# Reading a nanobody interface, mutation by mutation

The target is the molybdopterin synthase sulfur carrier subunit from Mucor.

Target sequence: MVDYIKVLYFAGVKDVTCKESEDVEIPADNWTLSDLTTLLITKYGDKLKELLSMSMYAIDMDYVEKDKESTTILKPNAEVAIIPPVSGG

Starting nanobody, with both chains numbered sequentially: EVQLVESGGGLVQPGGSLRLSCAASGRTISDYFIGWFRQAPGQEREFVALILPRGSVTDYSDSAKGRFTISRDNAKNTVYLQMNSLKPEDTGVYFCAAYSSRDPYKVYWGQGTQVTVSS

Modelled complex:
């Protein structure tokens, strides 16, 4: 059985990923938001890296503080939204 | 600090194969996410493939699926990209990058290896 989470992309993040959402496979080990950050930066590169550094995660509508990302465990079927800052262009 | 050196690039005819290597030094890369990227002249660097630290999960760009395979040999501190059925559109400089979840915003890049697919 393979576990997944659903990542939701908004605003400038959606422009970089070219997707509104993505099902992301998670390993059987404990995976954190920092692991997800690492995967996304590996996949989407420096443009997403900059946006993520300024963005907040929300899991099932609850914001996660940036200093808690390394300790926040992702559970199967979680919905993880990436909330970027307003782009000034 | 991690240092990455890509190798295995070269000139190949359409339909041919190449195996790229990304050899790491300074630190073991067993706990790193490793990605392969490519860049054609005048284009942005584009994602090709990634592999998770344990190698249990891989992902590929649409253009790479079915033709390229990423793998790792943690004992040799090396990640490979096997490229089959090469096309002229695959031409570019191929880079590997290493990312750690302990500091996802710090990336280590190699210098790149040239792949040219031409008759």
């Amino acid at each position: 059985m393979v576990d997944y989470i659903k990542v939701l992309y908004f605003a400038g993040v959606k422009d970089v990923t070219c997707k509104e959402s993505e099902d992301v496979e998670i390993p059987a080990d404990n995976w954190t938001l920092s692991d997800l950050t690492t995967l996304l930066i590996t996949k989407y590169g420096d443009k997403l890296k900059e946006l993520l550094s300024m963005s907040m995660y929300a899991i099932d509508m609850d914001y996660v503080e940036k200093d808690k990302e390394s300790t926040t465990i992702l559970k199967p079927n979680a919905e993880v939204a990436i909330i970027p800052p307003v782009s000034g262009g | 600090e991690v240092q990455l050196v890509e190798s295995g690039g070269g000139l190949v005819q359409p339909g041919g194969s190449l195996r790229l290597s990304c050899a790491a030094s300074g630190r073991t890369i067993s706990d790193y996410f490793i990605g392969w990227f490519r860049q054609a002249p005048g284009q942005e660097r584009e994602f090709v493939a990634l592999i998770l630290p344990r190698g249990s999960v891989t992902d590929y760009s649409d253009s790479a699926k079915g033709r390229f395979t990423i793998s790792r040999d943690n004992a040799k501190n090396t990640v490979y990209l096997q490229m089959n059925s090469l096309k002229p559109e695959d031409t570019g400089v191929y880079f590997c990058a290493a990312y750690s979840s302990r500091d996802p915003y710090k990336v280590y890049w190699g210098q790149g290896t040239q792949v040219t697919v031409s008759s």

Every structure and outcome here is a model's prediction, not a laboratory measurement.

## Tyr99→Phe/Tyr105→Ala

Our template, the best design so far, is the starting nanobody. In its CDR3 loop, Tyr99 rests against target Thr38, Ile41 and Thr42, and Tyr105 against target Thr37, Ile41, Lys49, Leu52 and Ser53. Do these mutations loosen the binder's hold?

Prediction: Yes, the hold is greatly reduced.

No reliable pose emerges, and the template stays. Losing the broad Tyr105 ring seems costly, but we cannot separate that from losing the Tyr99 hydroxyl.

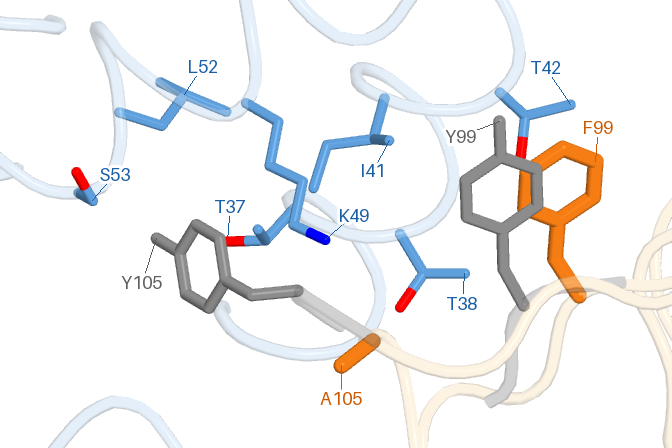
Tyr99→Phe/Tyr105→Ala near target Thr38, Ile41, Thr42 and Leu52, with old side chains gray, new ones orange and target residues blue. Dashes in these pictures mark polar contacts in a single prediction; a bond that most other predictions lack is treated as absent in the text.

## Ser100→Ala

Ser100, also in CDR3, only grazes target Thr38. How would you characterise this mutation's impact on the bound state?

Prediction: The bound state is destabilised.

The model cannot place this variant with confidence. So faint a contact does not explain the loss, though the hydroxyl may help shape the loop.

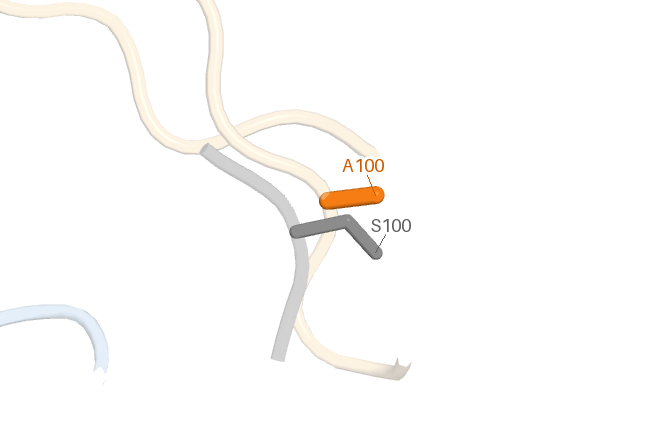
Ser100→Ala, with no target residue near enough to draw.

## Leu50→Thr/Ser101→Ala

CDR2's Leu50 lies against target Thr42 and Lys43, while CDR3's Ser101 touches and hydrogen-bonds to target Asp35. Is this pair bad news for binding?

Prediction: Yes, binding suffers.

The pose becomes uncertain. Threonine offers less nonpolar surface and alanine has no hydroxyl, so either could be responsible.

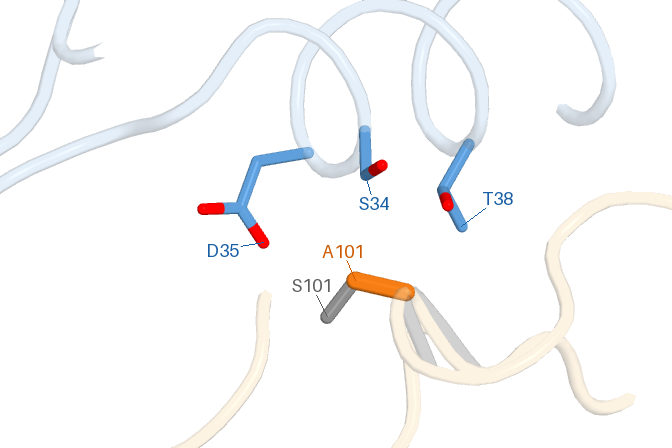
The Ser101→Ala mutation beside target Ser34, Asp35 and Thr38.

## Asp59→Ser/Tyr99→Phe

Asp59, in CDR2, forms a salt bridge with target Lys43 but sits near the like-charged target Glu22. Tyr99 still meets the target helix at Thr38, Ile41 and Thr42. Would you keep this variant or drop it?

Prediction: Drop it; binding suffers badly.

No dependable pose is found. The missing salt bridge may outweigh any relief from repulsion, although Phe99 appears in both large losses so far and is equally suspect.

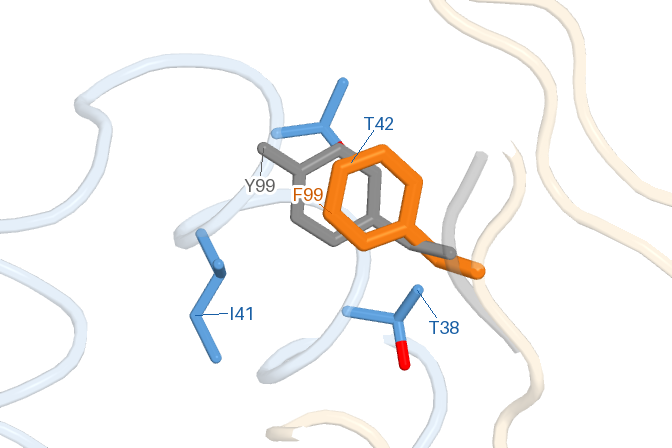
The Tyr99→Phe mutation beside target Thr38, Ile41 and Thr42.

## Leu52→Tyr

The binder's Leu52, in CDR2, leans on Pro27 and Trp31 in a target loop. Does tyrosine here reduce binding?

Prediction: No, it increases it.

Tyr52 keeps those neighbours, reaches target Glu25 and Leu39, and hydrogen-bonds to the Glu25 backbone. Elsewhere, binder Ser101 gains a hydrogen bond to target Thr38, and binder Phe33 leaves target Asp35. A ring with a polar tip probably suits this nonpolar patch beside a strand. This variant becomes the template.

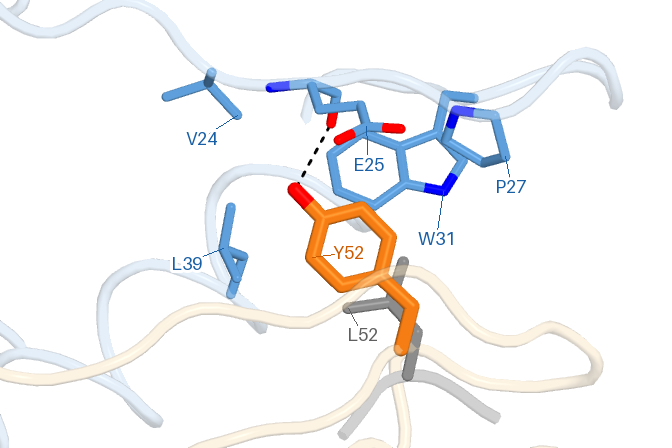
Leu52→Tyr among target Glu25, Pro27, Trp31 and Leu39.

## Phe33→Tyr

Phe33, in CDR1, nestles against target Trp31, Thr38, Leu39 and Thr42. Tell me plainly: does adding a hydroxyl help or harm binding?

Prediction: It harms it greatly.

Without a trustworthy pose, contacts offer no explanation. Perhaps the hydroxyl cannot find a partner in this template's arrangement.

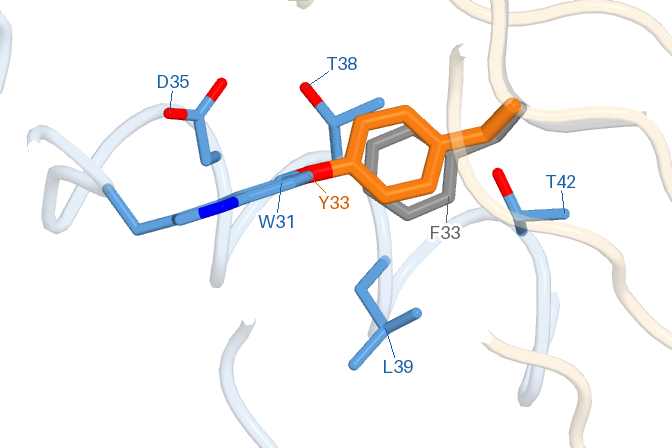
Phe33→Tyr near target Trp31, Asp35, Thr38, Leu39 and Thr42.

## Ser101→Pro

The binder's Ser101 now hydrogen-bonds to target Asp35 and Thr38. Does proline weaken the hold?

Prediction: Yes, the hold is reduced.

Pro101 merely brushes target Ser34, Asp35 and Thr38, although binder Tyr99 regains contact with Thr38. Proline cannot donate a hydrogen bond, which likely matters beside a carboxylate.

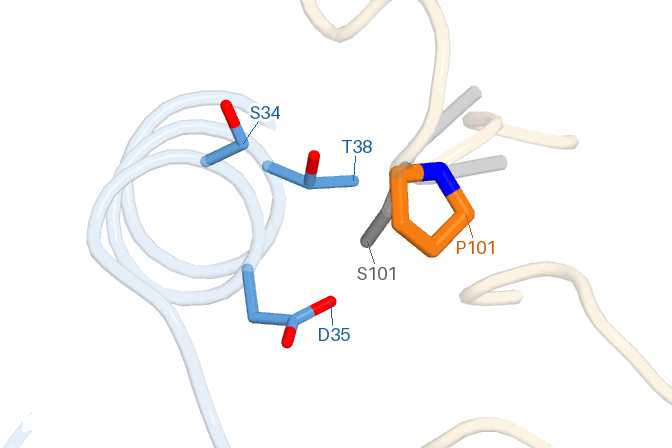
Ser101→Pro facing target Ser34, Asp35 and Thr38.

## Ser101→Tyr

Take the same serine, bonded to target Asp35 and Thr38, and put its hydroxyl on a ring. What happens to the bound state?

Prediction: It is severely destabilised.

The model settles on no convincing pose. Tyrosine probably carries its hydroxyl too far out and crowds the helix, suggesting that this position needs something both small and polar.

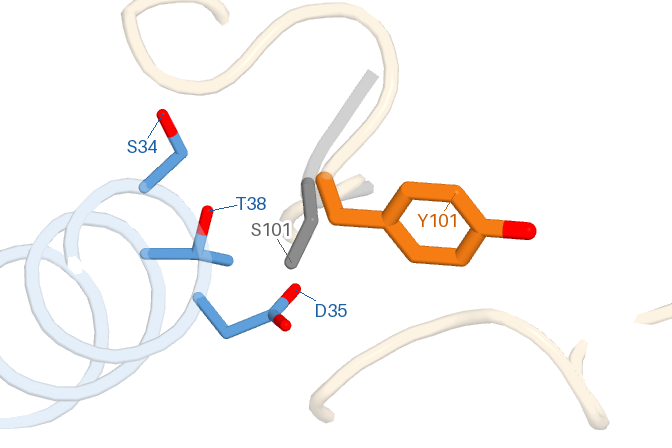
Ser101→Tyr beside target Ser34, Asp35 and Thr38.

## Tyr52→Phe

Binder Tyr52 covers target Glu25, Pro27, Trp31 and Leu39 and bonds to the Glu25 backbone. Is removing its hydroxyl bad news?

Prediction: Yes, binding suffers heavily.

The variant cannot be placed reliably. Since only the hydroxyl differs, its backbone hydrogen bond is probably an important anchor.

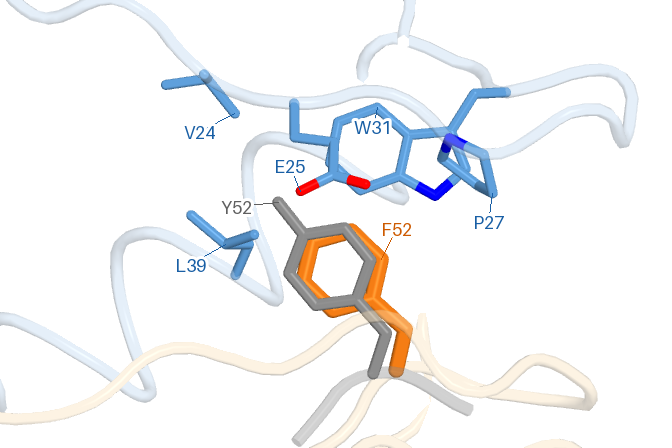
Tyr52→Phe near target Glu25, Pro27, Trp31 and Leu39.

## Asp59→Asn/Pro104→Leu

Binder Asp59 pairs with target Lys43 near target Glu22, and CDR3's Pro104 sits on target Thr37 and Thr38. Keep this variant or drop it?

Prediction: Drop it; binding declines.

Asn59 trades the salt bridge for a hydrogen bond to Lys43, Leu104 retains only Thr38, and binder Ser101 loses its bond to Thr38. Weaker charge pairing or a looser loop could each account for the result.

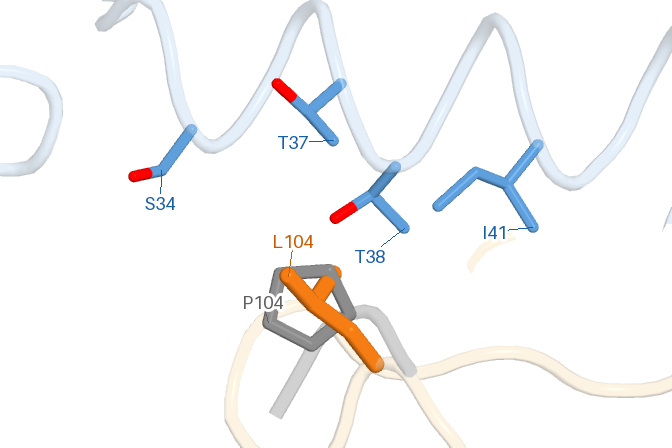
The Pro104→Leu mutation near target Ser34, Thr37, Thr38 and Ile41.

## Tyr99→Asn

In this template, the binder's Tyr99 presses on target Ile41 and Thr42. Does a much smaller amide reduce binding?

Prediction: No, it increases it substantially.

Asn99 touches target Thr38 and hydrogen-bonds to its backbone, while binder Ser101 gives up its own bond to that residue. A compact polar group plausibly fits this threonine-rich helix face better than a ring. We carry Asn99 forward with Tyr52 as the new template.

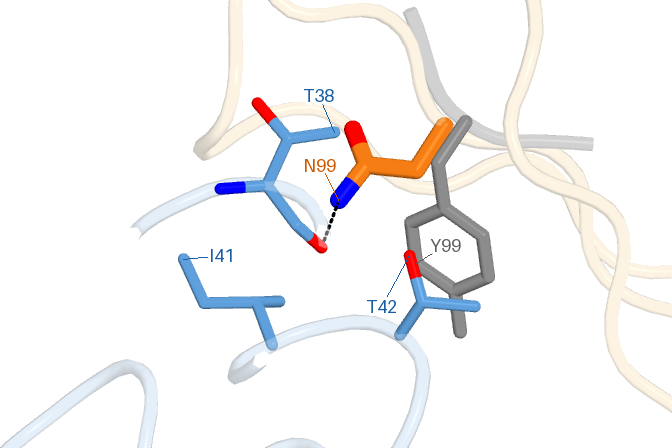
Tyr99→Asn against target Thr38, Ile41 and Thr42.

## Ile34→Asn

Ile34, in CDR1, scarcely reaches target Thr42. Does asparagine help or harm binding?

Prediction: Neither, really.

Asn34 makes no lasting contact with the target, so there was probably little at the interface to lose. The template stays.

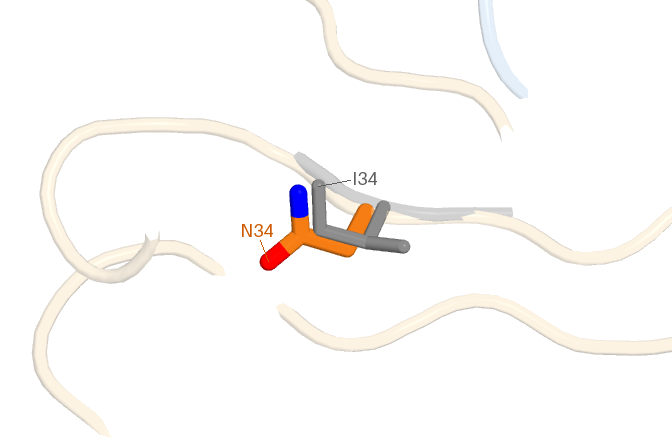
Ile34→Asn, with no target residue within drawing range.

## Gly35→Thr/Tyr105→Phe

CDR1's Gly35 skims target Thr42. Binder Tyr105 spans target Thr37, Ile41, Lys49, Leu52 and Ser53, and hydrogen-bonds to that leucine's backbone. Does this pair weaken the hold?

Prediction: Yes, the hold slackens.

Thr35 now presses on Thr42. Phe105 keeps the ring's contacts and shows a backbone hydrogen bond with Lys49, but the bond to target Leu52 is gone. That loss may be the cause, or the added bulk at position 35.

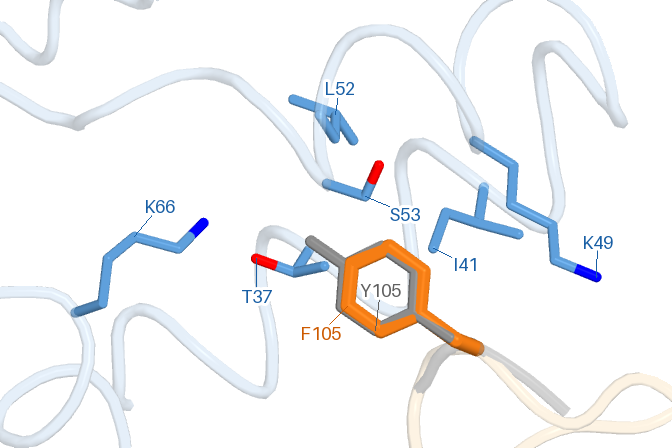
The Tyr105→Phe mutation among target Thr37, Ile41, Lys49, Leu52 and Ser53.

## Tyr52→Phe with Asn99 present

Binder Tyr52 still bonds to the target's Glu25 backbone and contacts Glu25, Pro27, Trp31 and Leu39. How does phenylalanine affect the bound state in this template?

Prediction: The bound state is destabilised.

This time we have a pose to inspect. Phe52 stays on Pro27, Trp31 and Leu39 but loses Glu25 entirely, supporting the idea that the hydroxyl ties CDR2 to the strand.

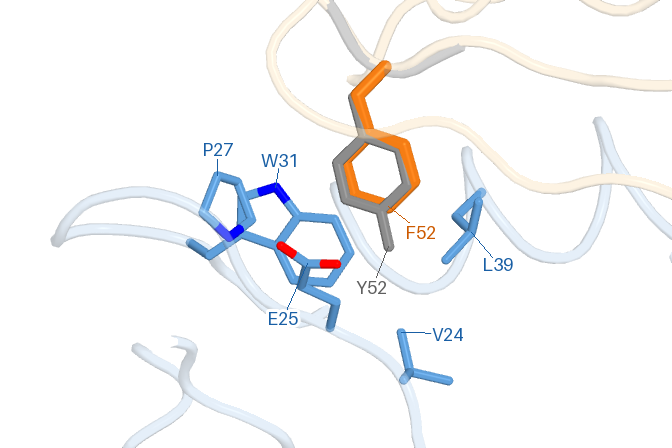
Tyr52→Phe beside target Glu25, Pro27, Trp31 and Leu39.

## Tyr52→Arg

Arginine, like the binder's Tyr52, could donate a hydrogen bond to target Glu25, but it has no ring to lay on target Pro27, Trp31 and Leu39. Is it bad news?

Prediction: Yes, binding falls.

Arg52 keeps the backbone bond, yet packs only against Trp31. Together with the phenylalanine variants, this suggests that the site wants both ring and donor.

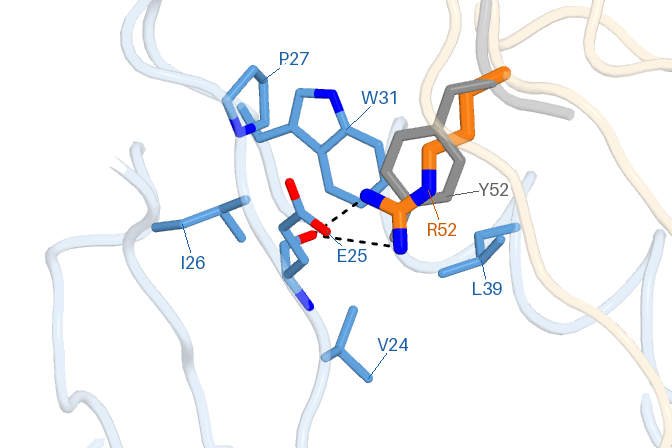
Tyr52→Arg near target Glu25, Pro27, Trp31 and Leu39.

## Pro104→Leu

Binder Pro104 rests on target Thr37 and Thr38, and now it changes alone. Would you keep the leucine?

Prediction: Either way; binding hardly shifts.

Leu104 only grazes target Lys49. Binder Ser101 lets go of target Asp35, and binder Tyr105 exchanges target Lys49 for Thr38. The loop seems to find a comparable arrangement, and the template retains proline.

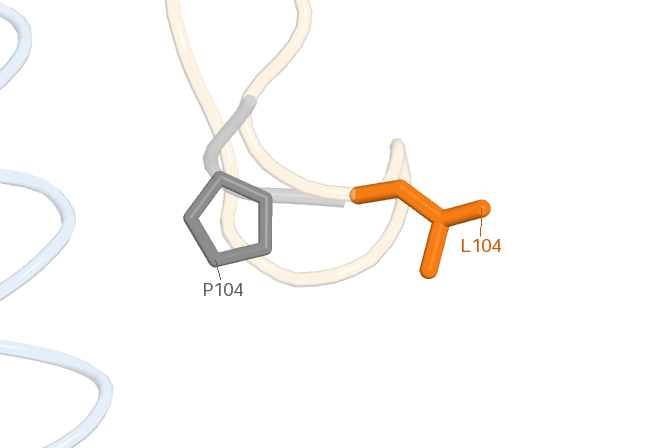
Pro104→Leu with the old binder laid onto the new pose and no target residue close enough to show.

## Tyr52→Phe/Ser100→Tyr

Binder Tyr52 links the target's Glu25 backbone to its Pro27, Trp31 and Leu39 patch, while binder Ser100 has only a glancing contact with target Thr38. Does this pair reduce binding?

Prediction: Yes, it reduces it.

Phe52 again loses Glu25, and Tyr100 makes no more of Thr38 than serine does. Phe52 alone lowers predicted binding, so it could explain the result, with no sign of rescue by Tyr100.

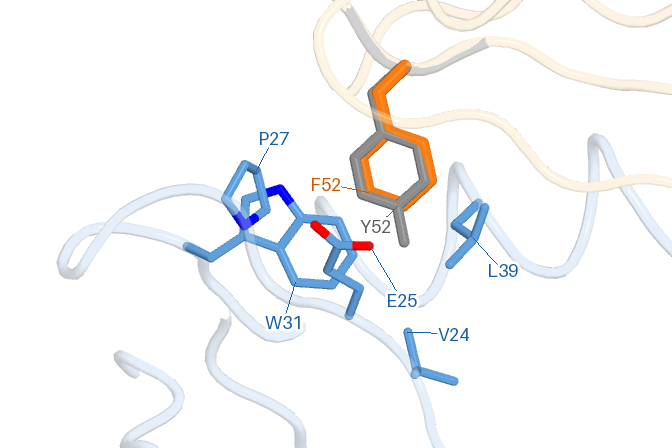
The Tyr52→Phe mutation among target Glu25, Pro27, Trp31 and Leu39.

## Phe33→Tyr/Val107→Gly

Binder Phe33 lies against target Trp31, Thr38, Leu39 and Thr42, and CDR3's Val107 just brushes target Ile41. Does the pair help or harm binding?

Prediction: It helps.

Tyr33 hydrogen-bonds to target Trp31 and Asp35 while staying on Thr38, Leu39 and Thr42. Gly107 lightly touches target Lys49, and binder Asn99 releases Thr38.

Recall that Tyr33 alone fares very poorly in the earlier template. Asn99, Gly107 or both may now let its hydroxyl reach partners, but neither new mutation can take sole credit. This variant becomes the template.

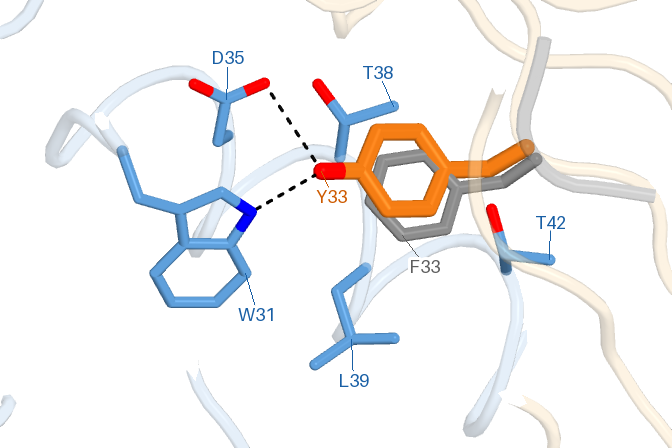
The Phe33→Tyr mutation beside target Trp31, Asp35, Thr38, Leu39 and Thr42.

## Pro104→Leu with Tyr33 and Gly107 present

Binder Pro104 still sits on target Thr37 and Thr38. Does leucine loosen the hold in this setting?

Prediction: Yes, the hold is sharply reduced.

No credible pose remains. With flexible Gly107 nearby, the loop may depend more on proline's rigidity, which could explain why the previous template tolerates the same mutation.

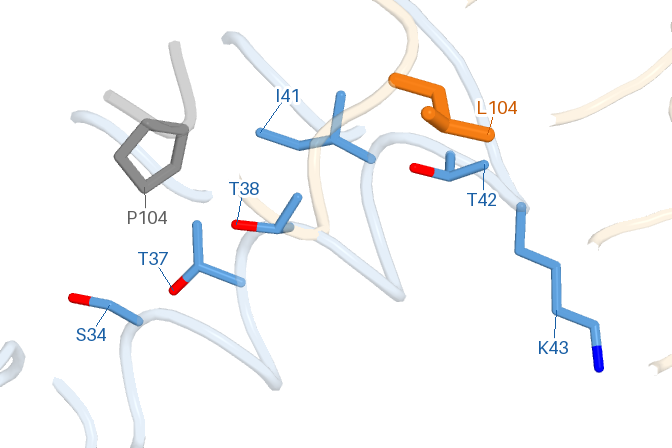
Pro104→Leu with the variant laid onto the earlier design's pose, near target Thr37, Thr38 and Ile41.

## What this target wants from a binder

The best design carries Phe33→Tyr/Leu52→Tyr/Tyr99→Asn/Val107→Gly. It is predicted to bind far better than the start, with a confidently modelled interface.

Final sequence: EVQLVESGGGLVQPGGSLRLSCAASGRTISDYYIGWFRQAPGQEREFVALIYPRGSVTDYSDSAKGRFTISRDNAKNTVYLQMNSLKPEDTGVYFCAANSSRDPYKGYWGQGTQVTVSS

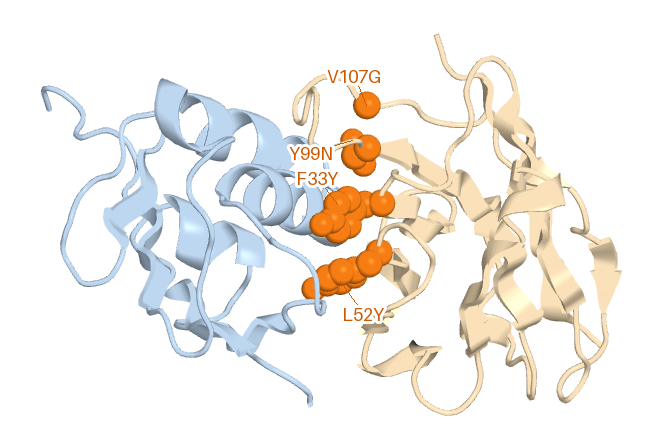
The whole final complex, with the target pale blue, the binder pale orange and side chains that differ from the start as orange spheres.

The predictions favor aromatic rings whose hydroxyls find partners. Binder Tyr52 covers target Pro27, Trp31 and Leu39 while bonding to the Glu25 backbone. Binder Tyr105 lies across target Ile41 and its neighbours and bonds to the target's Leu52 backbone. Binder Tyr33 reaches target Trp31 and Asp35, but is favored only in the company of Asn99 and Gly107.

Against the target helix, they favor small polar side chains in CDR3: Asn99, which finally hydrogen-bonds to target Thr42, and Ser101, bonded to target Asp35. Ser100 and Pro104 are best retained.

Around this core, binder Phe37, Phe47 and Leu50 pack against target Lys43, and binder Glu44, Arg54 and Asp59 form salt bridges with target Lys47, Asp29 and Lys43, respectively. None of these is tested alone, so their individual worth is uncertain.

The predictions argue against giving up either ring or hydroxyl at binder position 52, and against proline or bulk at 101. They also warn against assuming that a mutation behaves the same in every template, as positions 33 and 104 show.